# Side-chain swaps in a minibinder against a HigA antidote protein

A phenylalanine on one of the target's helices presented a broad aromatic face in a site that also held a run of glutamates and a largely nonpolar N-terminal loop. The target was a bacterial HigA family addiction module antidote protein, and the binder was an 83-residue design with three helices.

Target sequence: MAKIMPPITPGEILKEEFMEPAEITQNALGRAIKVPPGRINEIIRGKRVITADTALRFAAYFGTTPGFWMNLQSHYELEVARDANDRGIASIQPASQRRQGAKSGRKRRVQKARV

Starting binder sequence: SEIKEFYENIYLRAKKKYEIVKSLLSSDPKAKKVKYYEKILKIKGKILAQIEELLKLEELTEENIKKIEELIKAYKEAYKKVQ

Modelled complex:
């Protein structure tokens, strides 16, 4: 049987990697960052997106950057979307390959950033 | 075995959470709370490596299973070691 692991929600990360080490409850976190406690609960349950506003508040409280929370949310959304549409996305021809006859091998080497 | 697969699944999910946080946690050396979470991640990484080594065994003995469960508990409680 293939081990299909559901994408890890930002709420799991918030709860397990930040709230538990800070020893803070959902209600206390909501008070600390001045949001309704239901927002925290919904994020933990995977029912609510971390918006930029929430990311700024989490960053202020936990001492991360706001980008950490935005990137966490984006990572999750990409993972969910890939699981839902893997074959359709894989069939898309990249722009560089669509014009391969017009671009030399030199362009492929130079234009692609080396990582 | 079903027992090994059970612990492999726990390990794989924990490792995935660890890797996500590690890769995304930007270094801000001026923020003391970020350093706190980075210290926790360092401990968690060492614990995950120990679990991984035990899971390389073809079969898990009762002793190895007990050790894995102790490591899982230590993983969840890693934050207590930096207090």
């Amino acid at each position: 049987m293939a081990k299909i692991m559901p994408p890890i929600t930002p709420g799991e990360i918030l709860k397990e990697e930040f709230m538990e080490p800070a020893e803070i409850t959902q209600n206390a976190l909501g008070r600390a960052i001045k949001v309704p406690p239901g927002r925290i609960n919904e994020i933990i349950r995977g029912k609510r997106v971390i918006t930029a506003d929430t990311a700024l508040r989490f960053a202020a409280y936990f001492g991360t950057t706001p980008g950490f929370w935005m990137n966490l949310q984006s990572h999750y959304e990409l993972e969910v979307a890939r699981d839902a549409n893997d074959r359709g996305i894989a069939s898309i021809q990249p722009a560089s390959q669509r014009r391969q006859g017009a671009k030399s091998g030199r362009k492929r080497r130079v234009q692609k950033a080396r990582v | 075995s079903e027992i090994k697969e059970f612990y492999e699944n726990i390990y794989l999910r924990a490792k995935k959470k660890y890797e996500i946080v590690k890769s995304l946690l930007s270094s801000d050396p001026k923020a003391k709370k970020v350093k706190y979470y980075e210290k926790i991640l360092k401990i968690k990484g060492k614990i995950l490596a120990q679990i991984e080594e035990l899971l390389k065994l073809e079969e898990l003995t009762e002793e190895n299973i007990k050790k894995i469960e102790e490591l899982i508990k230590a993983y969840k409680e890693a934050y207590k070691k930096v207090q």

All structures and binding outcomes described here came from computation, and none was measured experimentally. At each step, a script applied several swaps to the best design so far, called the parent, and the result was compared with that parent. Residues belong to the binder unless assigned to the target.

## Helices 1 and 2

Step 1 combined R13M, K17S and Y37I. R13 had rested on target M5 and I8, hydrogen-bonded to the backbone of target P6 and formed a salt bridge with target E12. K17 had lain along target I8 and I13 and paired with target E12 and E16, while Y37 had met target F18 and F62. The combination was predicted to be very harmful and was dropped. M13 kept only the nonpolar contacts, S17 hydrogen-bonded to target E17 instead, I37 lost target F62, and I20 slipped off target I8. Removing both positive charges beside the glutamates probably contributed.

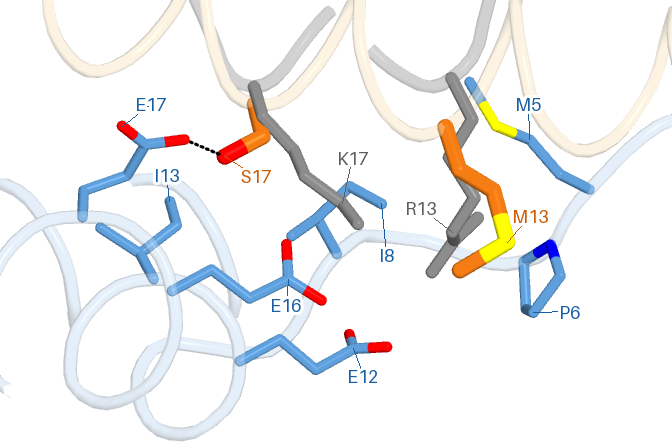
R13M and K17S near target M5, I8, E12, E16 and E17, with old side chains in gray, new ones in orange and target residues in blue. Only one of the repeated predictions is pictured each time, with dashes for its possible hydrogen bonds; the text follows the consensus of the predictions, so the two can differ.

Step 2 introduced R13Q and K17L at the same two partners of target E12, along with Y79F in helix 3, where the tyrosine had covered target E20, P21 and E23. These swaps were also predicted to be strongly harmful, and the parent stayed. The binder could not be placed reliably on the target, so the loss of charge pairing was only a plausible explanation.

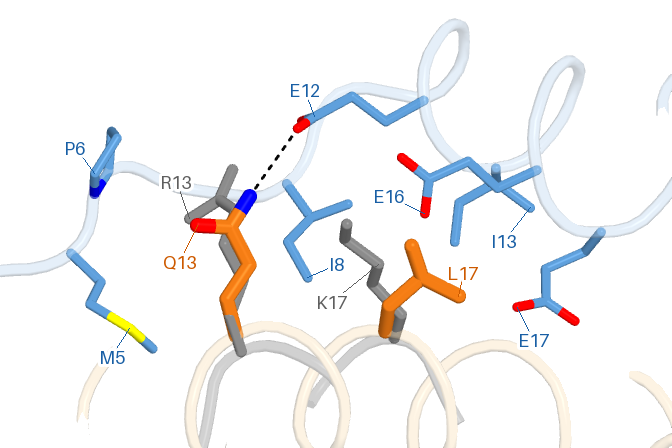
K17L and R13Q, shown with target M5, I8, E12 and E16.

Step 3 paired K16Q with V34I. K16 had contacted target M5 and I8 and formed a salt bridge with target E79, and V34 had sat against target G63 and T64. The prediction was of a large harmful effect, so neither swap was kept. Q16 retained only target I8, and I34 found no stable partner. Glutamine could not replace the charge pair, and the larger isoleucine may have fitted poorly against the target loop.

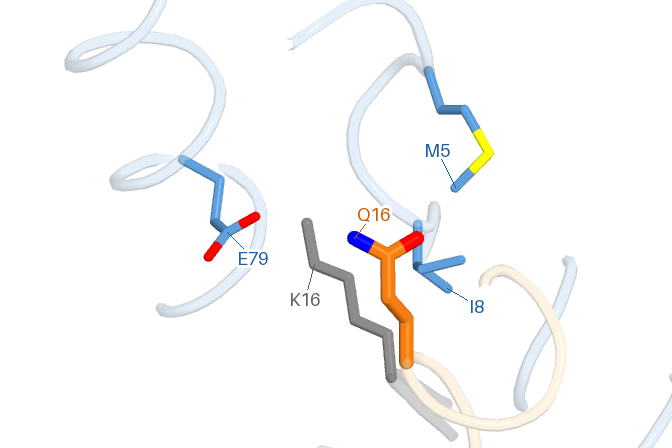
K16Q beside target M5, I8 and E79.

Step 4 made V21N, L25F and K33F. V21 had touched target I13, E17 and F68, the prominent phenylalanine on which L25 also leaned. K33 had packed against target F62 and hydrogen-bonded to the backbone of target Y61. Predicted to be very harmful, the set was discarded. Both new rings reached target F18, F33 made a backbone hydrogen bond with target G63, and Y37 gained target E17. However, N21 kept only target I13, and the bond to target Y61 disappeared. The added contacts perhaps could not offset that loss and a polar amide in a largely hydrophobic spot.

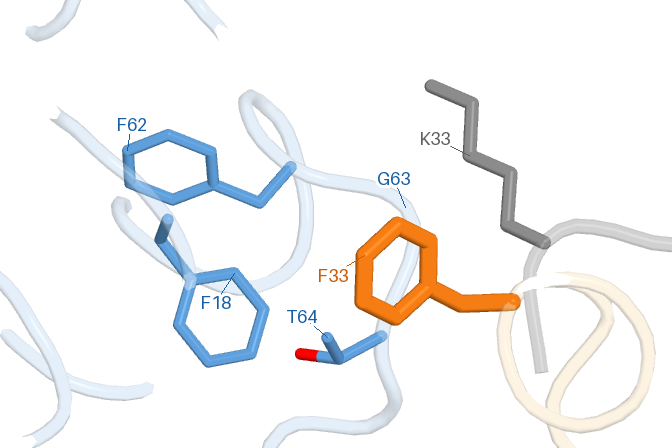
K33F near target F18, F62, G63 and T64, with the old binder overlaid on the new pose.

## The binder loop and the interface rim

Step 5 brought together I20T, D28E and Y79W. I20 had packed against target I8 and H75, and Y79 against target E20, P21 and E23, whereas D28, in the loop after helix 1, had made no lasting contact. The swaps were predicted to be helpful, and this design became the parent. E28 hydrogen-bonded to both the backbone and the side chain of target T65 and lay against target F68, while neighbouring P29 also met target T65. W79 covered target P21 and E23, but T20 only grazed target L72 and H75. The longer reach of glutamate was the likeliest source of the gain, although it was not tested alone.

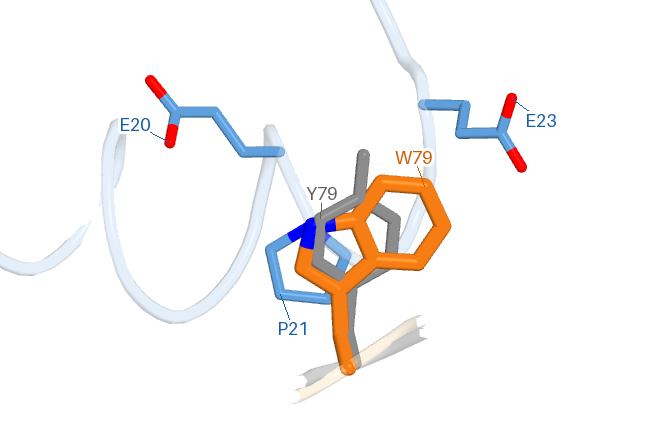
Y79W beside target E20, P21 and E23.

Step 6 applied R13I and W79K. In the new parent, R13 had engaged target M5, P6 and E12, and W79 had rested on target P21 and E23. The pair was predicted to be harmful and was not retained. I13 still touched target M5 but could form neither the hydrogen bond nor the salt bridge. K79 stretched along target E20, P21 and E23, and L12, V34 and Y36 gained some packing. The missing polar bonds, the missing ring or both may have been responsible.

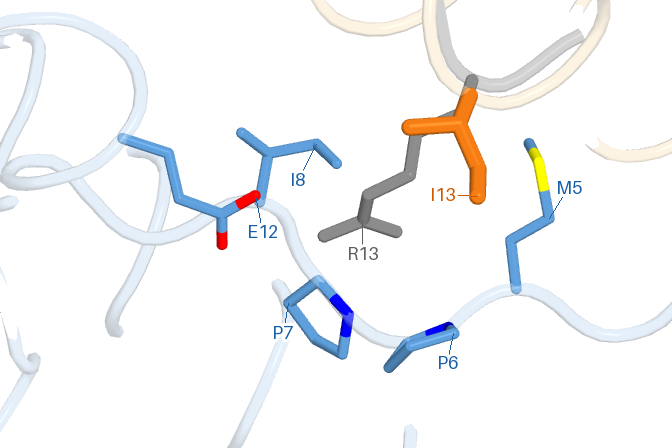
R13I with target M5, P6, P7, I8 and E12.

Step 7 tested N9W and K44N. N9 had lacked a consistent partner, and K44 had formed a salt bridge with target E17. The change was predicted to be harmless but no improvement, so the parent remained. W9 settled on target K3 and M5, while N44 lost touch with the target. Either that salt bridge mattered little or the new tryptophan contacts made up for it.

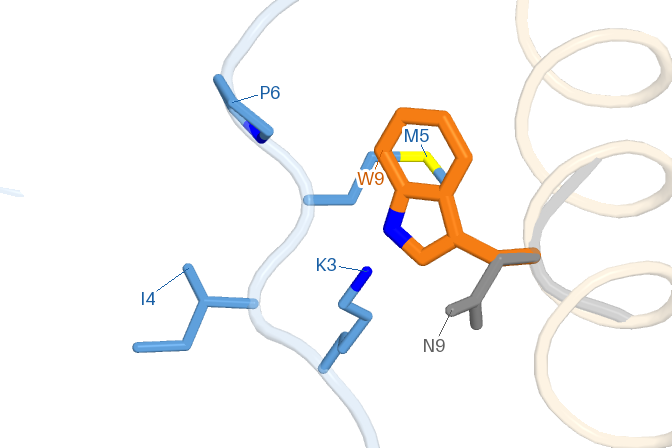
N9W beside target K3, I4, M5 and P6.

Step 8 made L12Y, V34F and Y36A at lightly engaged positions. L12 had brushed target M5, V34 target G63 and T64, and Y36 target P21. The predicted effect was severely harmful, and the variant was set aside. Y12 skimmed target M1 and M5, F34 pressed on target T64, and A36 had no steady partner. Elsewhere, E28 lost its bond to the backbone of target T65, K16 lost target M5, and I40 lost target P21. Changing side-chain sizes at the rim may therefore have altered how the whole binder sat.

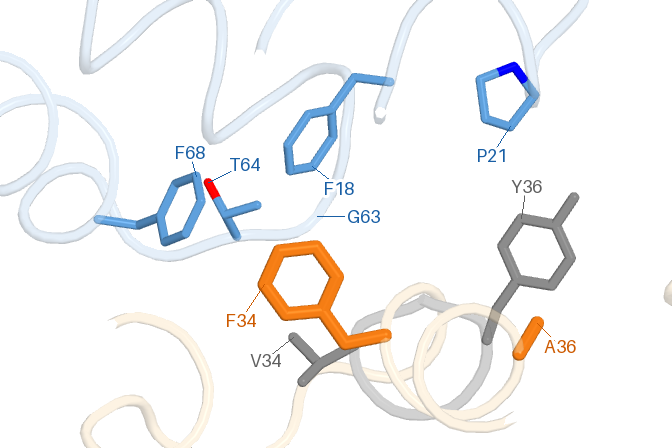
V34F and Y36A among target F18, P21, G63, T64 and F68.

Step 9 joined K33L to W79A. K33 had bonded to the backbone of target Y61 and contacted target F62 and G63, while W79 had covered target P21 and E23. This pair was predicted to be harmful, leaving the parent in place. L33 kept only target F62 and A79 only target P21, although V21 and Y37 made new interactions with target F18. As in step 4, a nonpolar side chain at position 33 gave up the lysine's hydrogen bond, but the smaller surface at position 79 was an equally plausible cause.

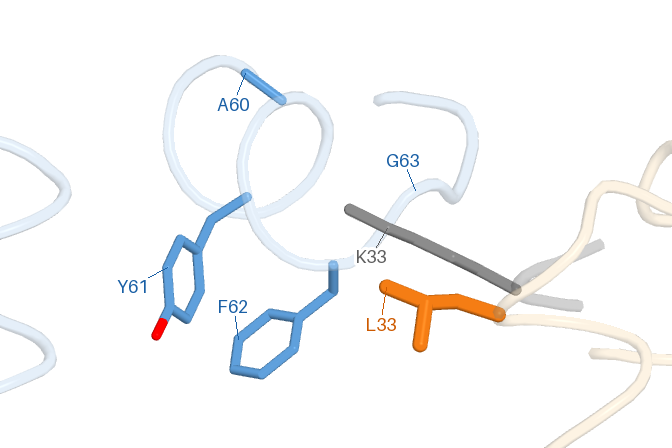
K33L next to target A60, Y61, F62 and G63.

## The middle of helix 1 and the outer surface

Step 10 comprised T20I and S26D. T20 had made only glancing contact with target L72 and H75, and S26 had made no steady contact. The pair was predicted to be helpful and was carried forward as the new parent. The restored I20 again packed against target I8 and H75, while D26 stayed clear of the target. Isoleucine probably filled this space better than the smaller, polar threonine, suggesting that step 5 had gained despite I20T. An indirect contribution from D26 could not be excluded.

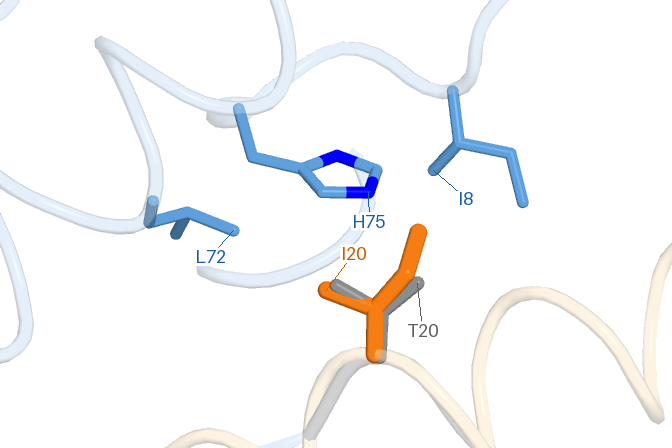
T20I with target I8, L72 and H75.

Step 11 introduced K16R, K67E and K81S. K16 had lain against target M5 and I8 and paired with target E79, whereas the two helix 3 lysines had no regular partners. The prediction was neutral, with the variant about level with the parent, and it was not adopted. R16 preserved the lysine's interactions and added a hydrogen bond to target H75, while E67 and S81 remained off the interface. A long, positive side chain of either kind apparently suited position 16.

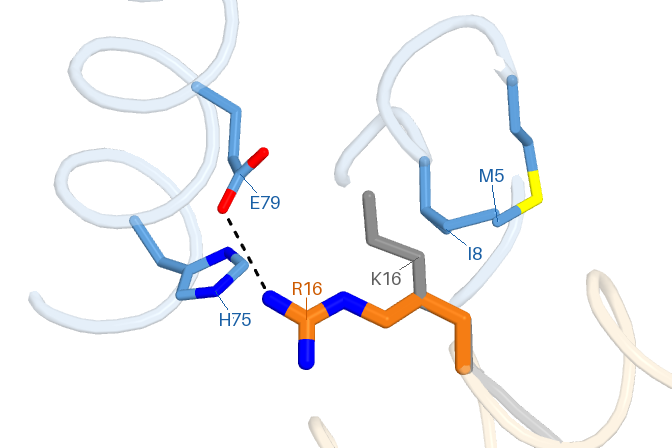
K16R beside target M5, I8, H75 and E79.

Step 12 repeated K16R and K67E, this time with A49K. Of the old residues, only K16 had engaged the target, at target M5, I8 and E79. These swaps were again predicted to be harmless without offering a gain, and the parent stood. R16 once more bonded to target H75, and neither K49 nor E67 found a partner. The extra hydrogen bond thus brought no evident benefit in either background.

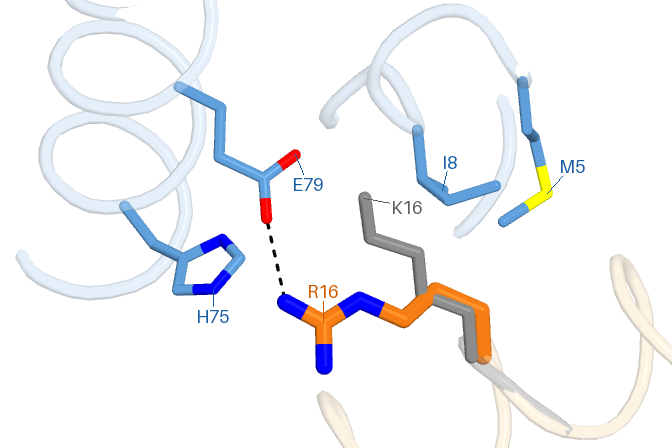
K16R in this variant, with target M5, I8, H75 and E79.

## Charged and nonpolar positions across the binder

Step 13 combined R13L with Y37M. R13 had contacted target M5 and I8 and made polar bonds to target P6 and E12, and Y37 had rested on target F18. A strongly harmful effect was predicted, and both swaps were dropped. L13 touched only target M5, while M37 still met target F18. Like methionine and isoleucine before it, leucine preserved some packing but none of the arginine's polar bonds. That loss was a likely cause, though the tyrosine ring may also have mattered.

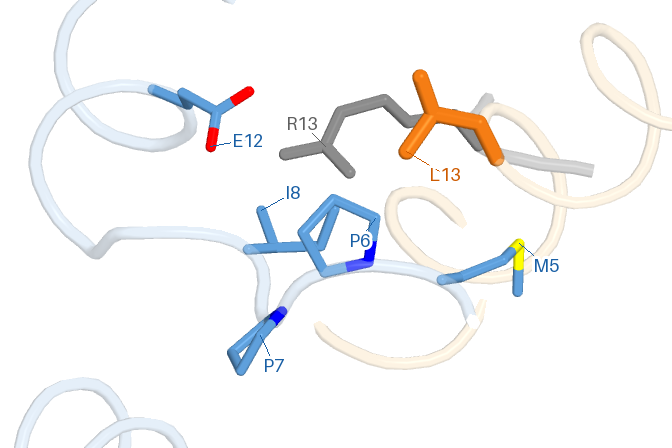
R13L near target M5, P6, P7, I8 and E12.

Step 14 made L12I, K16G and L25E. L12 had grazed target M5, K16 had engaged target M5, I8 and E79, and L25 had leaned on target F68. Together they were predicted to be very harmful and went no further. I12 lost contact, G16 and E25 only just reached target I8 and F68 respectively, and I40 came away from target P21. Glycine removed a salt bridge and may have loosened the helix, while a carboxylate was probably a poor partner for an aromatic face.

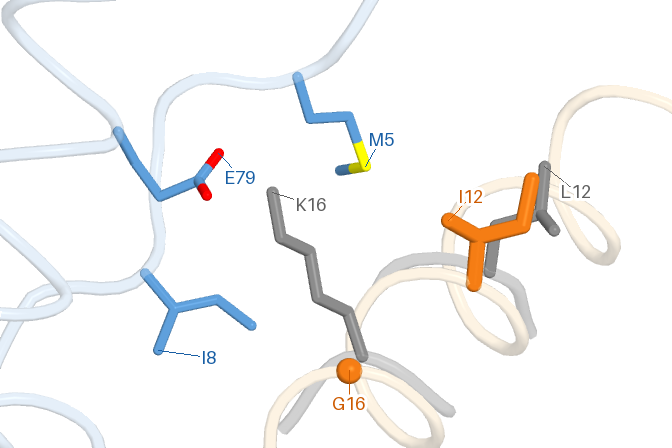
K16G and L12I with target M5, I8 and E79.

Step 15 tested E28Q, Y37L and I40N. E28 had hydrogen-bonded to target T65 and packed against target T64 and F68, Y37 had met target F18, and I40 had met target P21. The parent was kept, because the set was predicted to be severely harmful. Q28 held the side-chain bond to target T65 but lost the backbone bond. L37 stayed on target F18, and N40 left target P21 to bond with target E17. V21 lost target E17, while W79 gained target E20. An amide accepts hydrogen bonds less readily than a carboxylate, which may have compounded the lost packing on the proline.

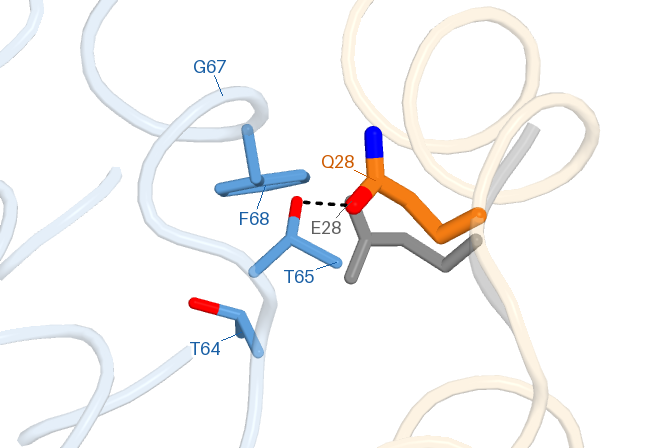
E28Q beside target T64, T65, G67 and F68.

Step 16 placed R13P, K17I and L24A in helix 1. R13 had engaged target M5, P6, I8 and E12, K17 had engaged target I8, E12, I13 and E16, and L24 had nestled among target F68, N71 and L72. The swaps were predicted to be highly harmful and were rejected. No dependable binding arrangement emerged, so new contacts could not be assigned. Lost charges, a proline within the helix and a shortened hydrophobic side chain could each have contributed.

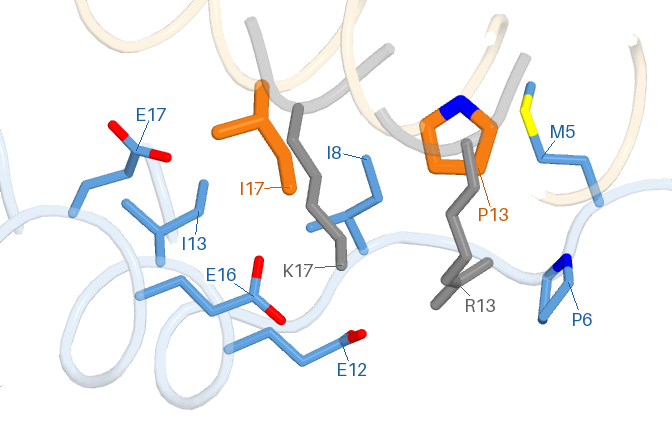
K17I and R13P, shown with target M5, I8, E12 and E16.

Step 17 applied just K67E and K81S, at lysines that had made no stable contact with the target. They were predicted to be harmless, with essentially no change, and the parent was retained. Neither new residue engaged the target. Positive charge seemed dispensable at these outlying positions, and comparison with step 11 supported K16R being roughly neutral as well.

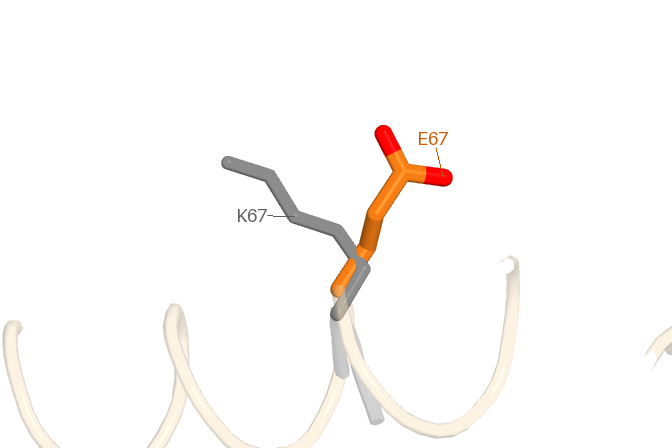
K67E, with no target residue close enough to be drawn.

## The whole interface

The best design was the one made in step 10. It differed from the start by S26D, D28E and Y79W, was predicted to bind far better, and had a confidently modelled interface.

Final binder sequence: SEIKEFYENIYLRAKKKYEIVKSLLDSEPKAKKVKYYEKILKIKGKILAQIEELLKLEELTEENIKKIEELIKAYKEAWKKVQ

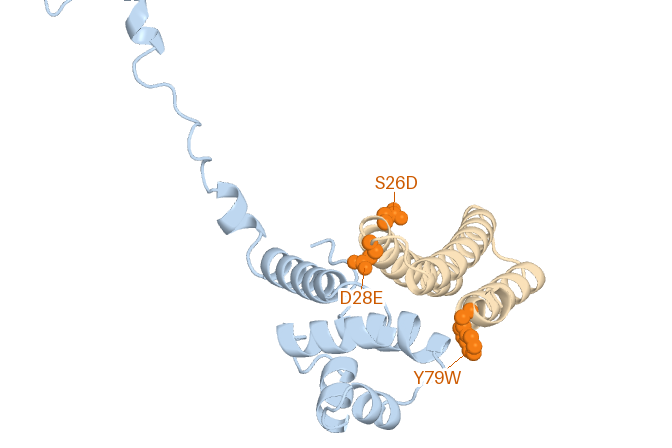
The final complex, with the target in pale blue, the binder in pale orange and the side chains that differ from the start as orange spheres.

The predictions favored long, positive side chains on helix 1: R13 and K17 facing target E12 and E16, and lysine or arginine at position 16 facing target E79. Their aliphatic stems also covered target M5 and I8. Further along, the preferred design used hydrophobic I20 against target I8 and H75, V21 against target I13, and L24 and L25 against target F68. It placed a glutamate at position 28 to bond with target T65, and a lysine at position 33 to reach the backbone of target Y61. Y37 on target F18, with I40 and W79 on target P21, supplied the remaining packing.

Because swaps always came in groups, these individual roles remained inferences. The predictions tolerated the changes tried at positions 9, 44, 49, 67 and 81. They disfavored designs that removed the charges at 13, 16, 17, 28 or 33, put polar residues at 21, 25 or 40, enlarged V34, or gave up the aromatic rings at 37 and 79.